Antibody Fv variants against an Agaricomycetes SHSP domain-containing protein

Target, an SHSP domain-containing protein from Agaricomycetes (possibly a single domain of it): MCLRTSPSEYKFIAHLREGLSPEMVTVYAKRRCRLAIVVDAWHLEQDSHHEWEIAFTPQDVDMASIRAHLESDGQLNVTVQRRREADPENISPPMFL

Starting Fv: VH: QVQLQESGPGLVKPSETLSLTCTVSGFSVSRADPHWVRQAPGKGLEWLGVIFKDGNTNYNTPFTSRLTISVDTSKNQFSLKLSSVTAADTAVYYCARLPFEFLPHWGQGTLVTVSS VL: EIVLTQSPDFQSVTPKEKVTITCRASQSVFYSLHWYQQKPDQSPKLLIKHVNQLHSGIPSRFSGSGSGTDFTLTINSLEAEDAATYYCQQYENKRMTFGQGTKLEIK

Backbone model:
Amino acid sequence: MCLRTSPSEYKFIAHLREGLSPEMVTVYAKRRCRLAIVVDAWHLEQDSHHEWEIAFTPQDVDMASIRAHLESDGQLNVTVQRRREADPENISPPMFL
Amino acid sequence: QVQLQESGPGLVKPSETLSLTCTVSGFSVSRADPHWVRQAPGKGLEWLGVIFKDGNTNYNTPFTSRLTISVDTSKNQFSLKLSSVTAADTAVYYCARLPFEFLPHWGQGTLVTVSS
Amino acid sequence: EIVLTQSPDFQSVTPKEKVTITCRASQSVFYSLHWYQQKPDQSPKLLIKHVNQLHSGIPSRFSGSGSGTDFTLTINSLEAEDAATYYCQQYENKRMTFGQGTKLEIK
């Protein structure tokens, strides 16, 4: 999973198998400014489950802004909006846990 | 396609054991947490319990002494047994699959009436 | 045990109006609050997961908001087919509870 950073958002990109349906992907906010991404391809015998967890600096992001889009080629895009009031010098990069 | 279907007797006598089976297709019962939920006529949804992939269970507190949830992976089925039933156990019983925190896949439900 | 309390229990509503249903949790569930629609003689249908994420195939007139203990389901322009009972649900600590339900009727 790759991260693209801009002043207004973080974008996380994963390349999954083709033919997954959106119902197989769950993206949600956890406590302490963590983002969880779960892929559960319940019909597959192998490569059927992936989990990522990303921690953000408190107040860097709007955790209610999390959005996910699964493209037909299997590319998963997850976006999180950054807060304008956050000072860039007091912000650590998102951390994959 | 994910499908769940409840089956079992629609009528059970008081003090006997209610026994239901959920037959599953489109996923392996070993790869999901099966849940049972019921709904008394005109009432809300009531969670009964779950069996986890490791075979452990969580039952809703009022049912801990009467409820057994089990899985048969060879038949791709899971089951509900509720002992010592009364008229208060009359309800539509649903089986459901929980992939994470919510229930996107439900059976059609089966009405079980407890009556003499 | 986390108790979910919905309000109102029942609401008679006019088509095309905005409808708001609330769910209050006895303890914080953060963003792990989900909504279902159930029509008479049907199984519950997942509408919204994690407060504000519409499930696949759900019309955009449905929306959700809130966090922690106070949550809202909104139908922005009610259609006749939206007459149903609505439930909120949580699964904290692997123990599930539902709200008592909110029944919507047309007219």

The site takes in the target strand from V25 to R31, strand residues V38 and D40, and a loop carrying W42. At the start, the heavy chain surrounds target W42 with heavy V2, F27 and H105, while the light chain lies along target V27 to R31. Each chain makes a salt bridge, heavy R97 with target D40 and light E92 with target R31.

Binder residues are labelled heavy or light and numbered sequentially along each chain. All structures and changes in binding described here are computed, not measured. Each design is built from and compared with the best so far, called the working design.

1. Heavy R97I with heavy F100S reduces predicted binding. Heavy R97 pairs with target D40, and heavy F100 rests against target Y28 and V38. The replacements remove a charge and an aromatic ring together, and the resulting complex cannot be modelled reliably, so the loss cannot be assigned to either.

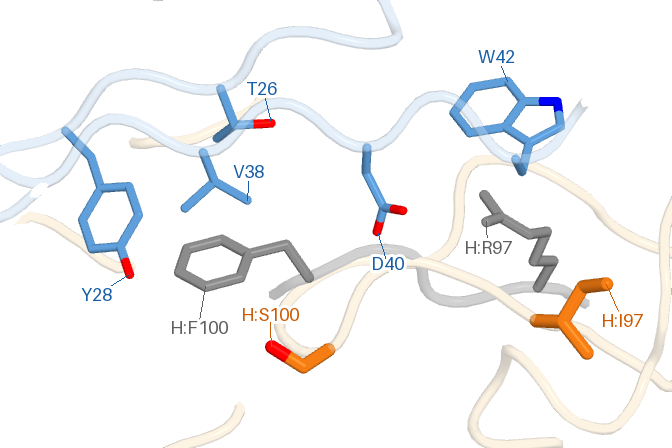
Heavy R97I and F100S, with old side chains in gray, new ones in orange, and target T26, Y28, V38, D40 and W42 in blue. In every panel, a dashed line is a polar contact in that particular model; a bond that most other predictions lack is treated as absent in the text.

2. With heavy R97M alone, predicted binding is reduced. Methionine is long and flexible like arginine but cannot form the salt bridge with target D40. No dependable pose emerges, though the result suggests that the charge matters here.

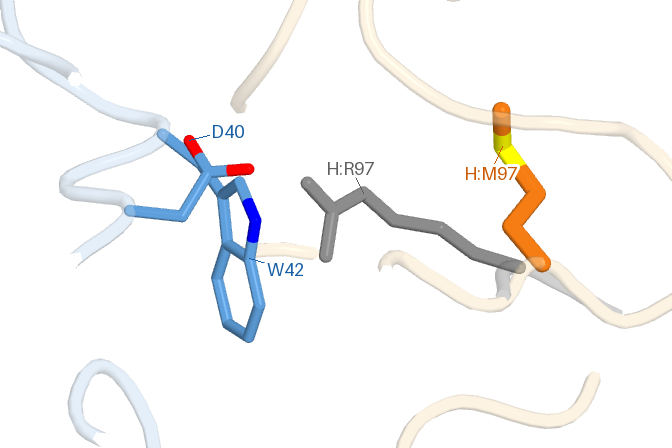
Heavy R97M beside target D40 and W42.

3. Heavy R31L leaves predicted binding essentially unchanged. The arginine hydrogen-bonds to target S48 and the backbone of target L44 and E45, whereas leucine only grazes S48. Those bonds may bring little net gain, perhaps because water can satisfy the same groups. The replacement is not kept.

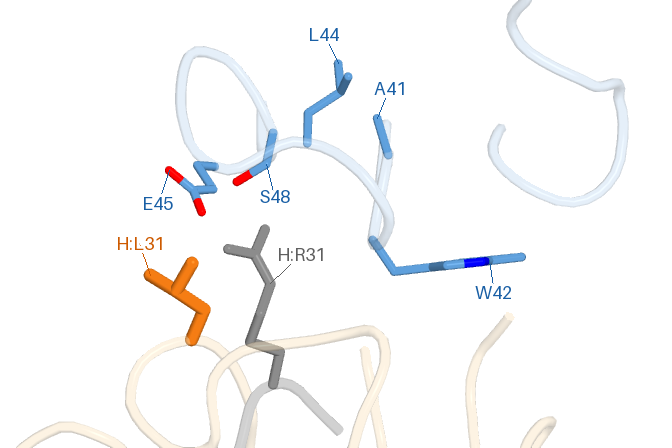
Heavy R31L with target W42, L44, E45 and S48.

4. Predicted binding is about the same with heavy R31K and light Q53I. The lysine finds no lasting contact in place of the arginine's bonds, and the isoleucine merely brushes target V27, whose backbone the glutamine hydrogen-bonds. The bond from the light S28 backbone to target R31 also disappears. These polar contacts appear dispensable here, and the working design stays as it is.

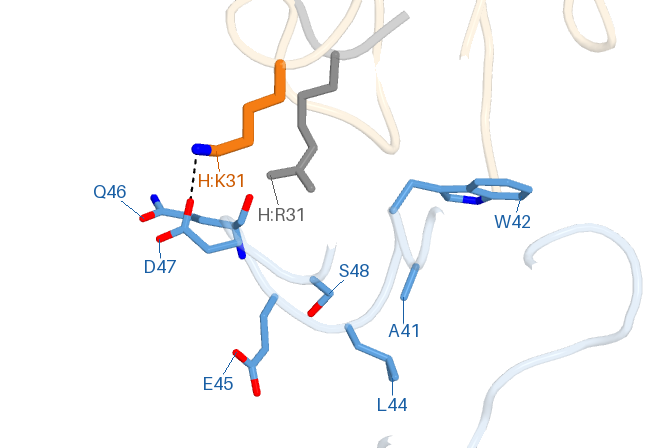
Heavy R31K with target W42 and the stretch from L44 to S48.

5. Light E92R reduces predicted binding. The glutamate forms a salt bridge with target R31, and reversing its charge would bring two positive side chains together. Repulsion is a reasonable inference, although the variant's placement is too uncertain to show it.

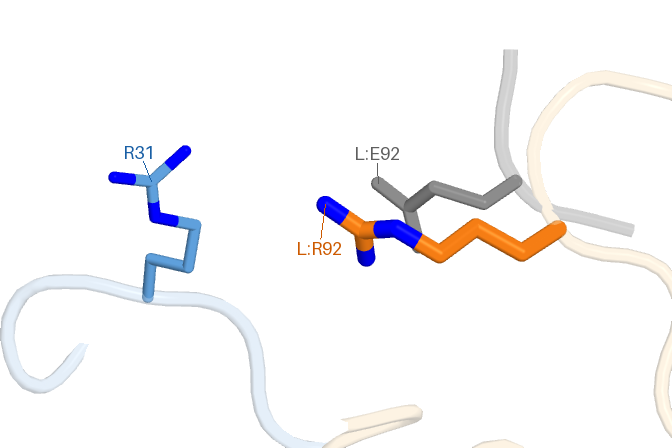
Light E92R and target R31.

6. Combining heavy F27W and heavy R97H gives reduced predicted binding. Tryptophan needs more room than the phenylalanine lying against target W42, while histidine is shorter than arginine and mostly neutral, a poor partner for target D40. There is no trustworthy pose. Given design 2, losing the salt bridge could be enough, which leaves the tryptophan's effect unknown.

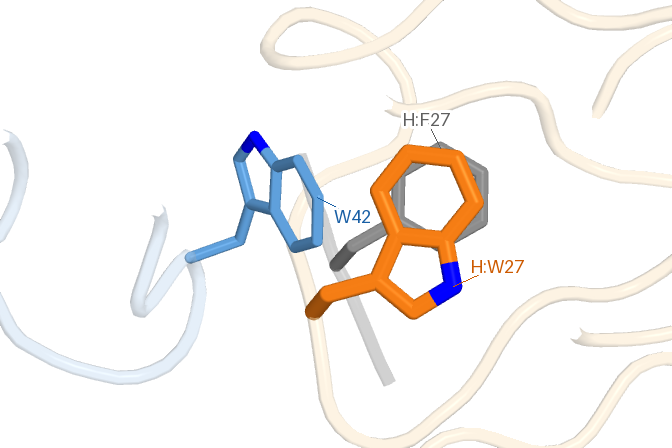
Heavy F27W next to target W42.

7. For heavy E101S plus light S28P, predicted binding is reduced. Heavy E101 only skims target Y28, and light S28 bonds to target R31 through its backbone. Proline could distort CDR-L1, or removing the glutamate could unsettle CDR-H3. With the new contacts unresolved, these possibilities cannot be separated.

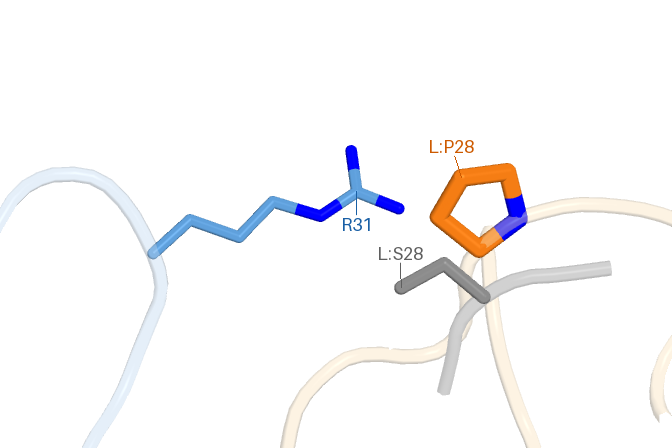
Light S28P near target R31.

8. Light V29P lowers predicted binding. The valine hardly reaches target R31, so direct contact does not explain the loss, and the variant has no reliable placement. Proline restricts the backbone and may shift neighbouring light F30 and Y31, both of which lie on the target strand.

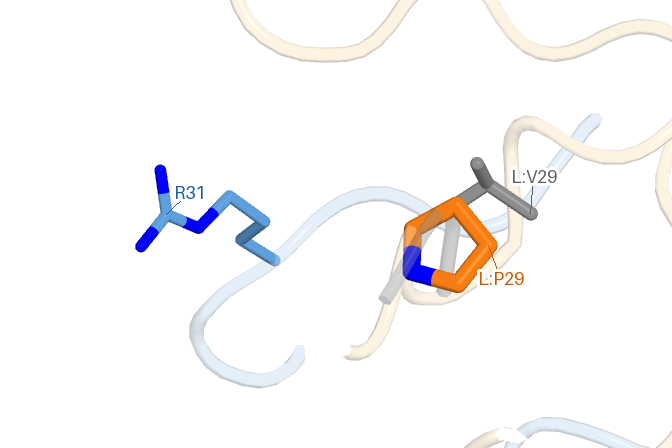
Light V29P with target R31.

9. Heavy A32S together with light Y31F leaves predicted binding roughly unchanged. Neither residue at heavy 32 holds a contact with the target. At light 31, phenylalanine keeps the tyrosine's packing on target A29 and also reaches target M63 and A64. The wider contact brings the pair no evident benefit, and neither replacement is carried forward.

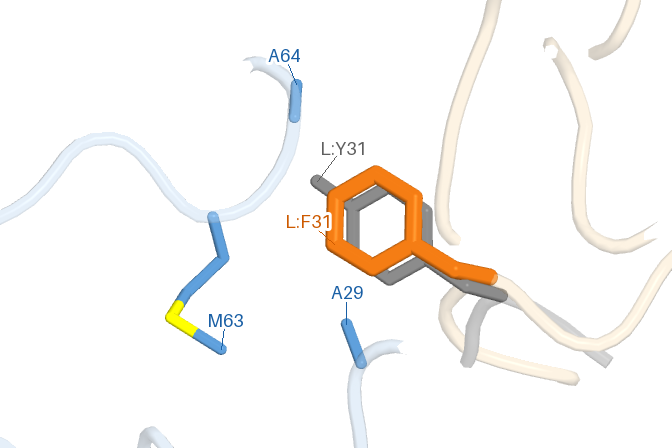
Light Y31F among target A29, M63 and A64.

10. Predicted binding is reduced by heavy G26Y. The glycine sits just within reach of target W42 and H43. A large ring might crowd that loop, or CDR-H1 might need backbone angles that suit glycine, but the modelled complex is too uncertain to say.

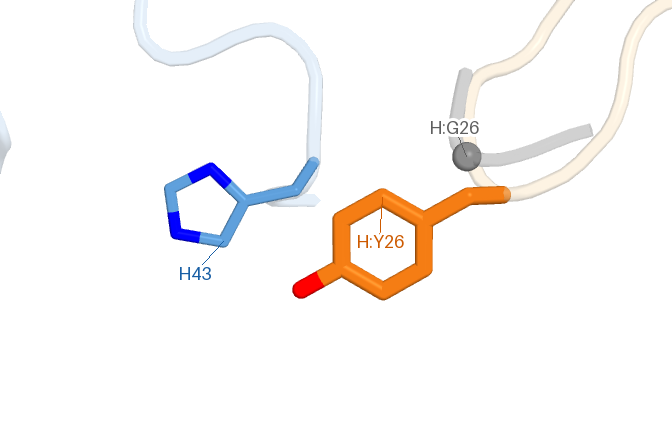
Heavy G26Y, laid onto the working design's pose, with target H43.

11. Heavy R31Y paired with light Q53M reduces predicted binding. The side chains that hydrogen-bond to the target loop and to the target V27 backbone are both replaced, and no convincing pose results. Since design 4 gives up those bonds at no clear cost, the shape or bulk of a new side chain is a likelier cause.

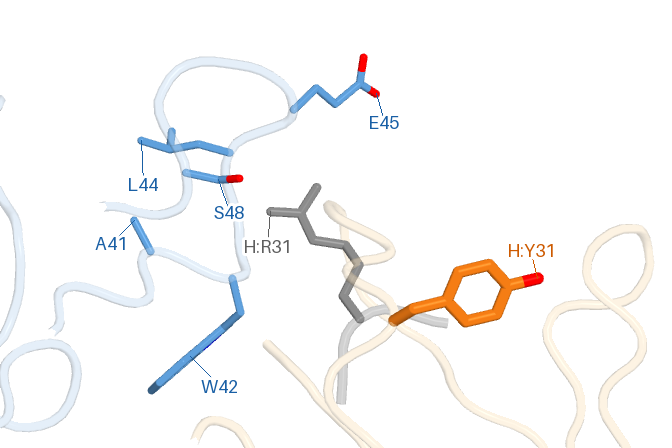
Heavy R31Y alongside target W42, L44, E45 and S48.

12. With heavy G26E and light F30V, predicted binding is reduced. The glycine near target W42 and H43 gains a charged side chain, while the ring covering target A29, K30 and R31 gives way to a short branched one. Either could hurt, and the new contacts cannot be established.

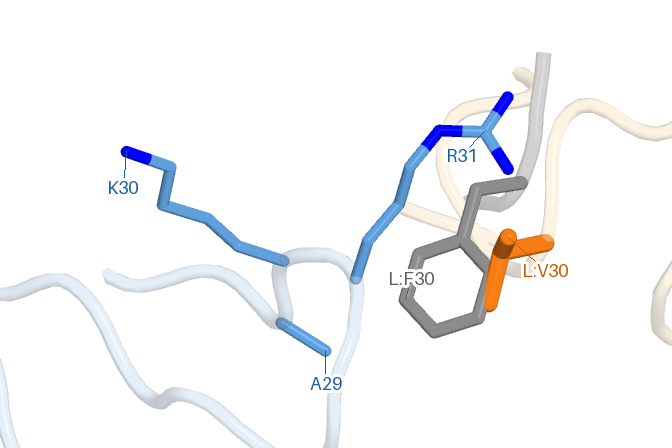
Light F30V with target A29, K30 and R31.

13. Heavy P99F greatly improves predicted binding. Proline makes only glancing contact with target D40, but phenylalanine packs against target M24, V25, T26, V38, D40 and W42. The ring seems to fill an underused, largely nonpolar patch where the strands meet the loop. New hydrogen bonds also appear, from heavy R31 to the target W42 backbone and from light H50 to target T26. This becomes the working design.

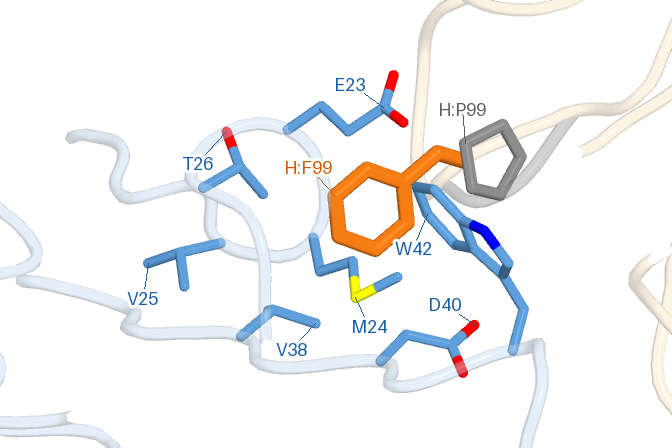
Heavy P99F with target M24, V25, T26, V38, D40 and W42.

14. Light F30D with light Q53T sharply reduces predicted binding. Aspartate keeps contact with target R31 and gains a salt bridge to it, but gives up the ring's packing on target A29 and K30. Threonine loses the bond to the target V27 backbone. Elsewhere, heavy F99 loses target V25, and target A64 loses both the light Y31 packing and the light N52 hydrogen bond that it has in the working design. The new charge pair apparently cannot offset all this, though neither replacement is tested alone. Both are dropped.

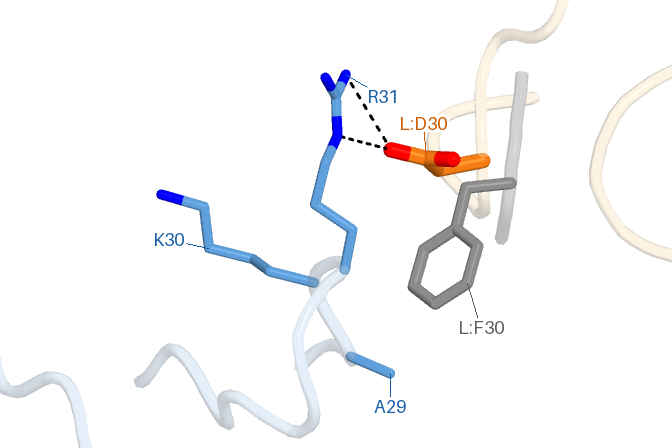
Light F30D beside target A29, K30 and R31.

15. With heavy F100A and light F30Y, predicted binding is greatly improved. Alanine gives up the ring's packing on target Y28 and only lightly touches target T26 and Y28, while heavy E101 now packs against that tyrosine. Light Y30 covers target A29, K30 and R31 just as phenylalanine does. A smaller residue beside heavy F99 may let CDR-H3 settle better, or the added hydroxyl may suit the target's charged edge, but the contacts do not settle which matters. Both are kept.

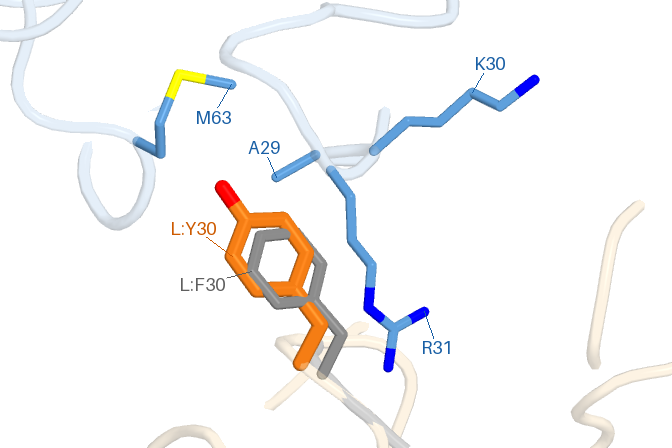
Light F30Y with target A29, K30, R31 and M63.

Design 15 is the best overall. It carries heavy P99F, heavy F100A and light F30Y, with a confidently modelled interface and much better predicted binding than the start.

Final Fv: VH: QVQLQESGPGLVKPSETLSLTCTVSGFSVSRADPHWVRQAPGKGLEWLGVIFKDGNTNYNTPFTSRLTISVDTSKNQFSLKLSSVTAADTAVYYCARLFAEFLPHWGQGTLVTVSS VL: EIVLTQSPDFQSVTPKEKVTITCRASQSVYYSLHWYQQKPDQSPKLLIKHVNQLHSGIPSRFSGSGSGTDFTLTINSLEAEDAATYYCQQYENKRMTFGQGTKLEIK

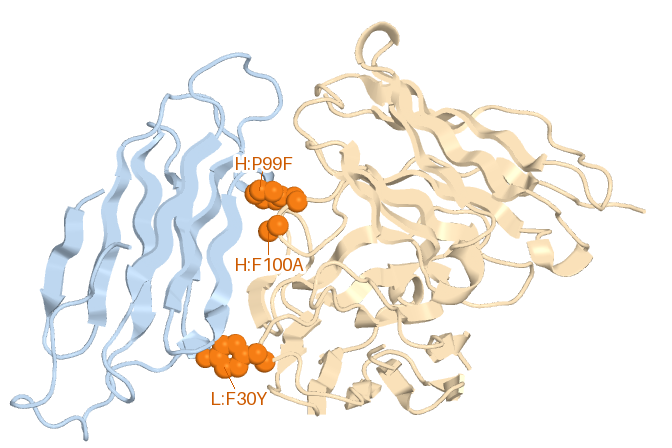
The final complex, with the target in pale blue, the binder in pale orange, and heavy F99, heavy A100 and light Y30 as orange spheres.

For this target, the predictions favor aromatic packing flanked by complementary charges. They favor phenylalanine at heavy 99 for the patch around target M24, T26, V38 and W42, with heavy V2, F27 and H105 also around that tryptophan. Light 30 appears to want a ring across target A29 to R31, and the best combination has tyrosine there with a small alanine at heavy 100. The preferred charges are arginine at heavy 97 facing target D40 and glutamate at light 92 facing target R31.

The hydrogen bonds from heavy 31 and light 53 look less important, though not every replacement pair involving them is tolerated, and light 31 appears to accept tyrosine or phenylalanine. The predictions argue against neutralizing heavy 97, reversing the charge at light 92, placing proline at light 29 or adding bulk at heavy G26. On the weaker evidence of paired replacements, they also disfavor proline at light 28 and a small or acidic residue at light 30.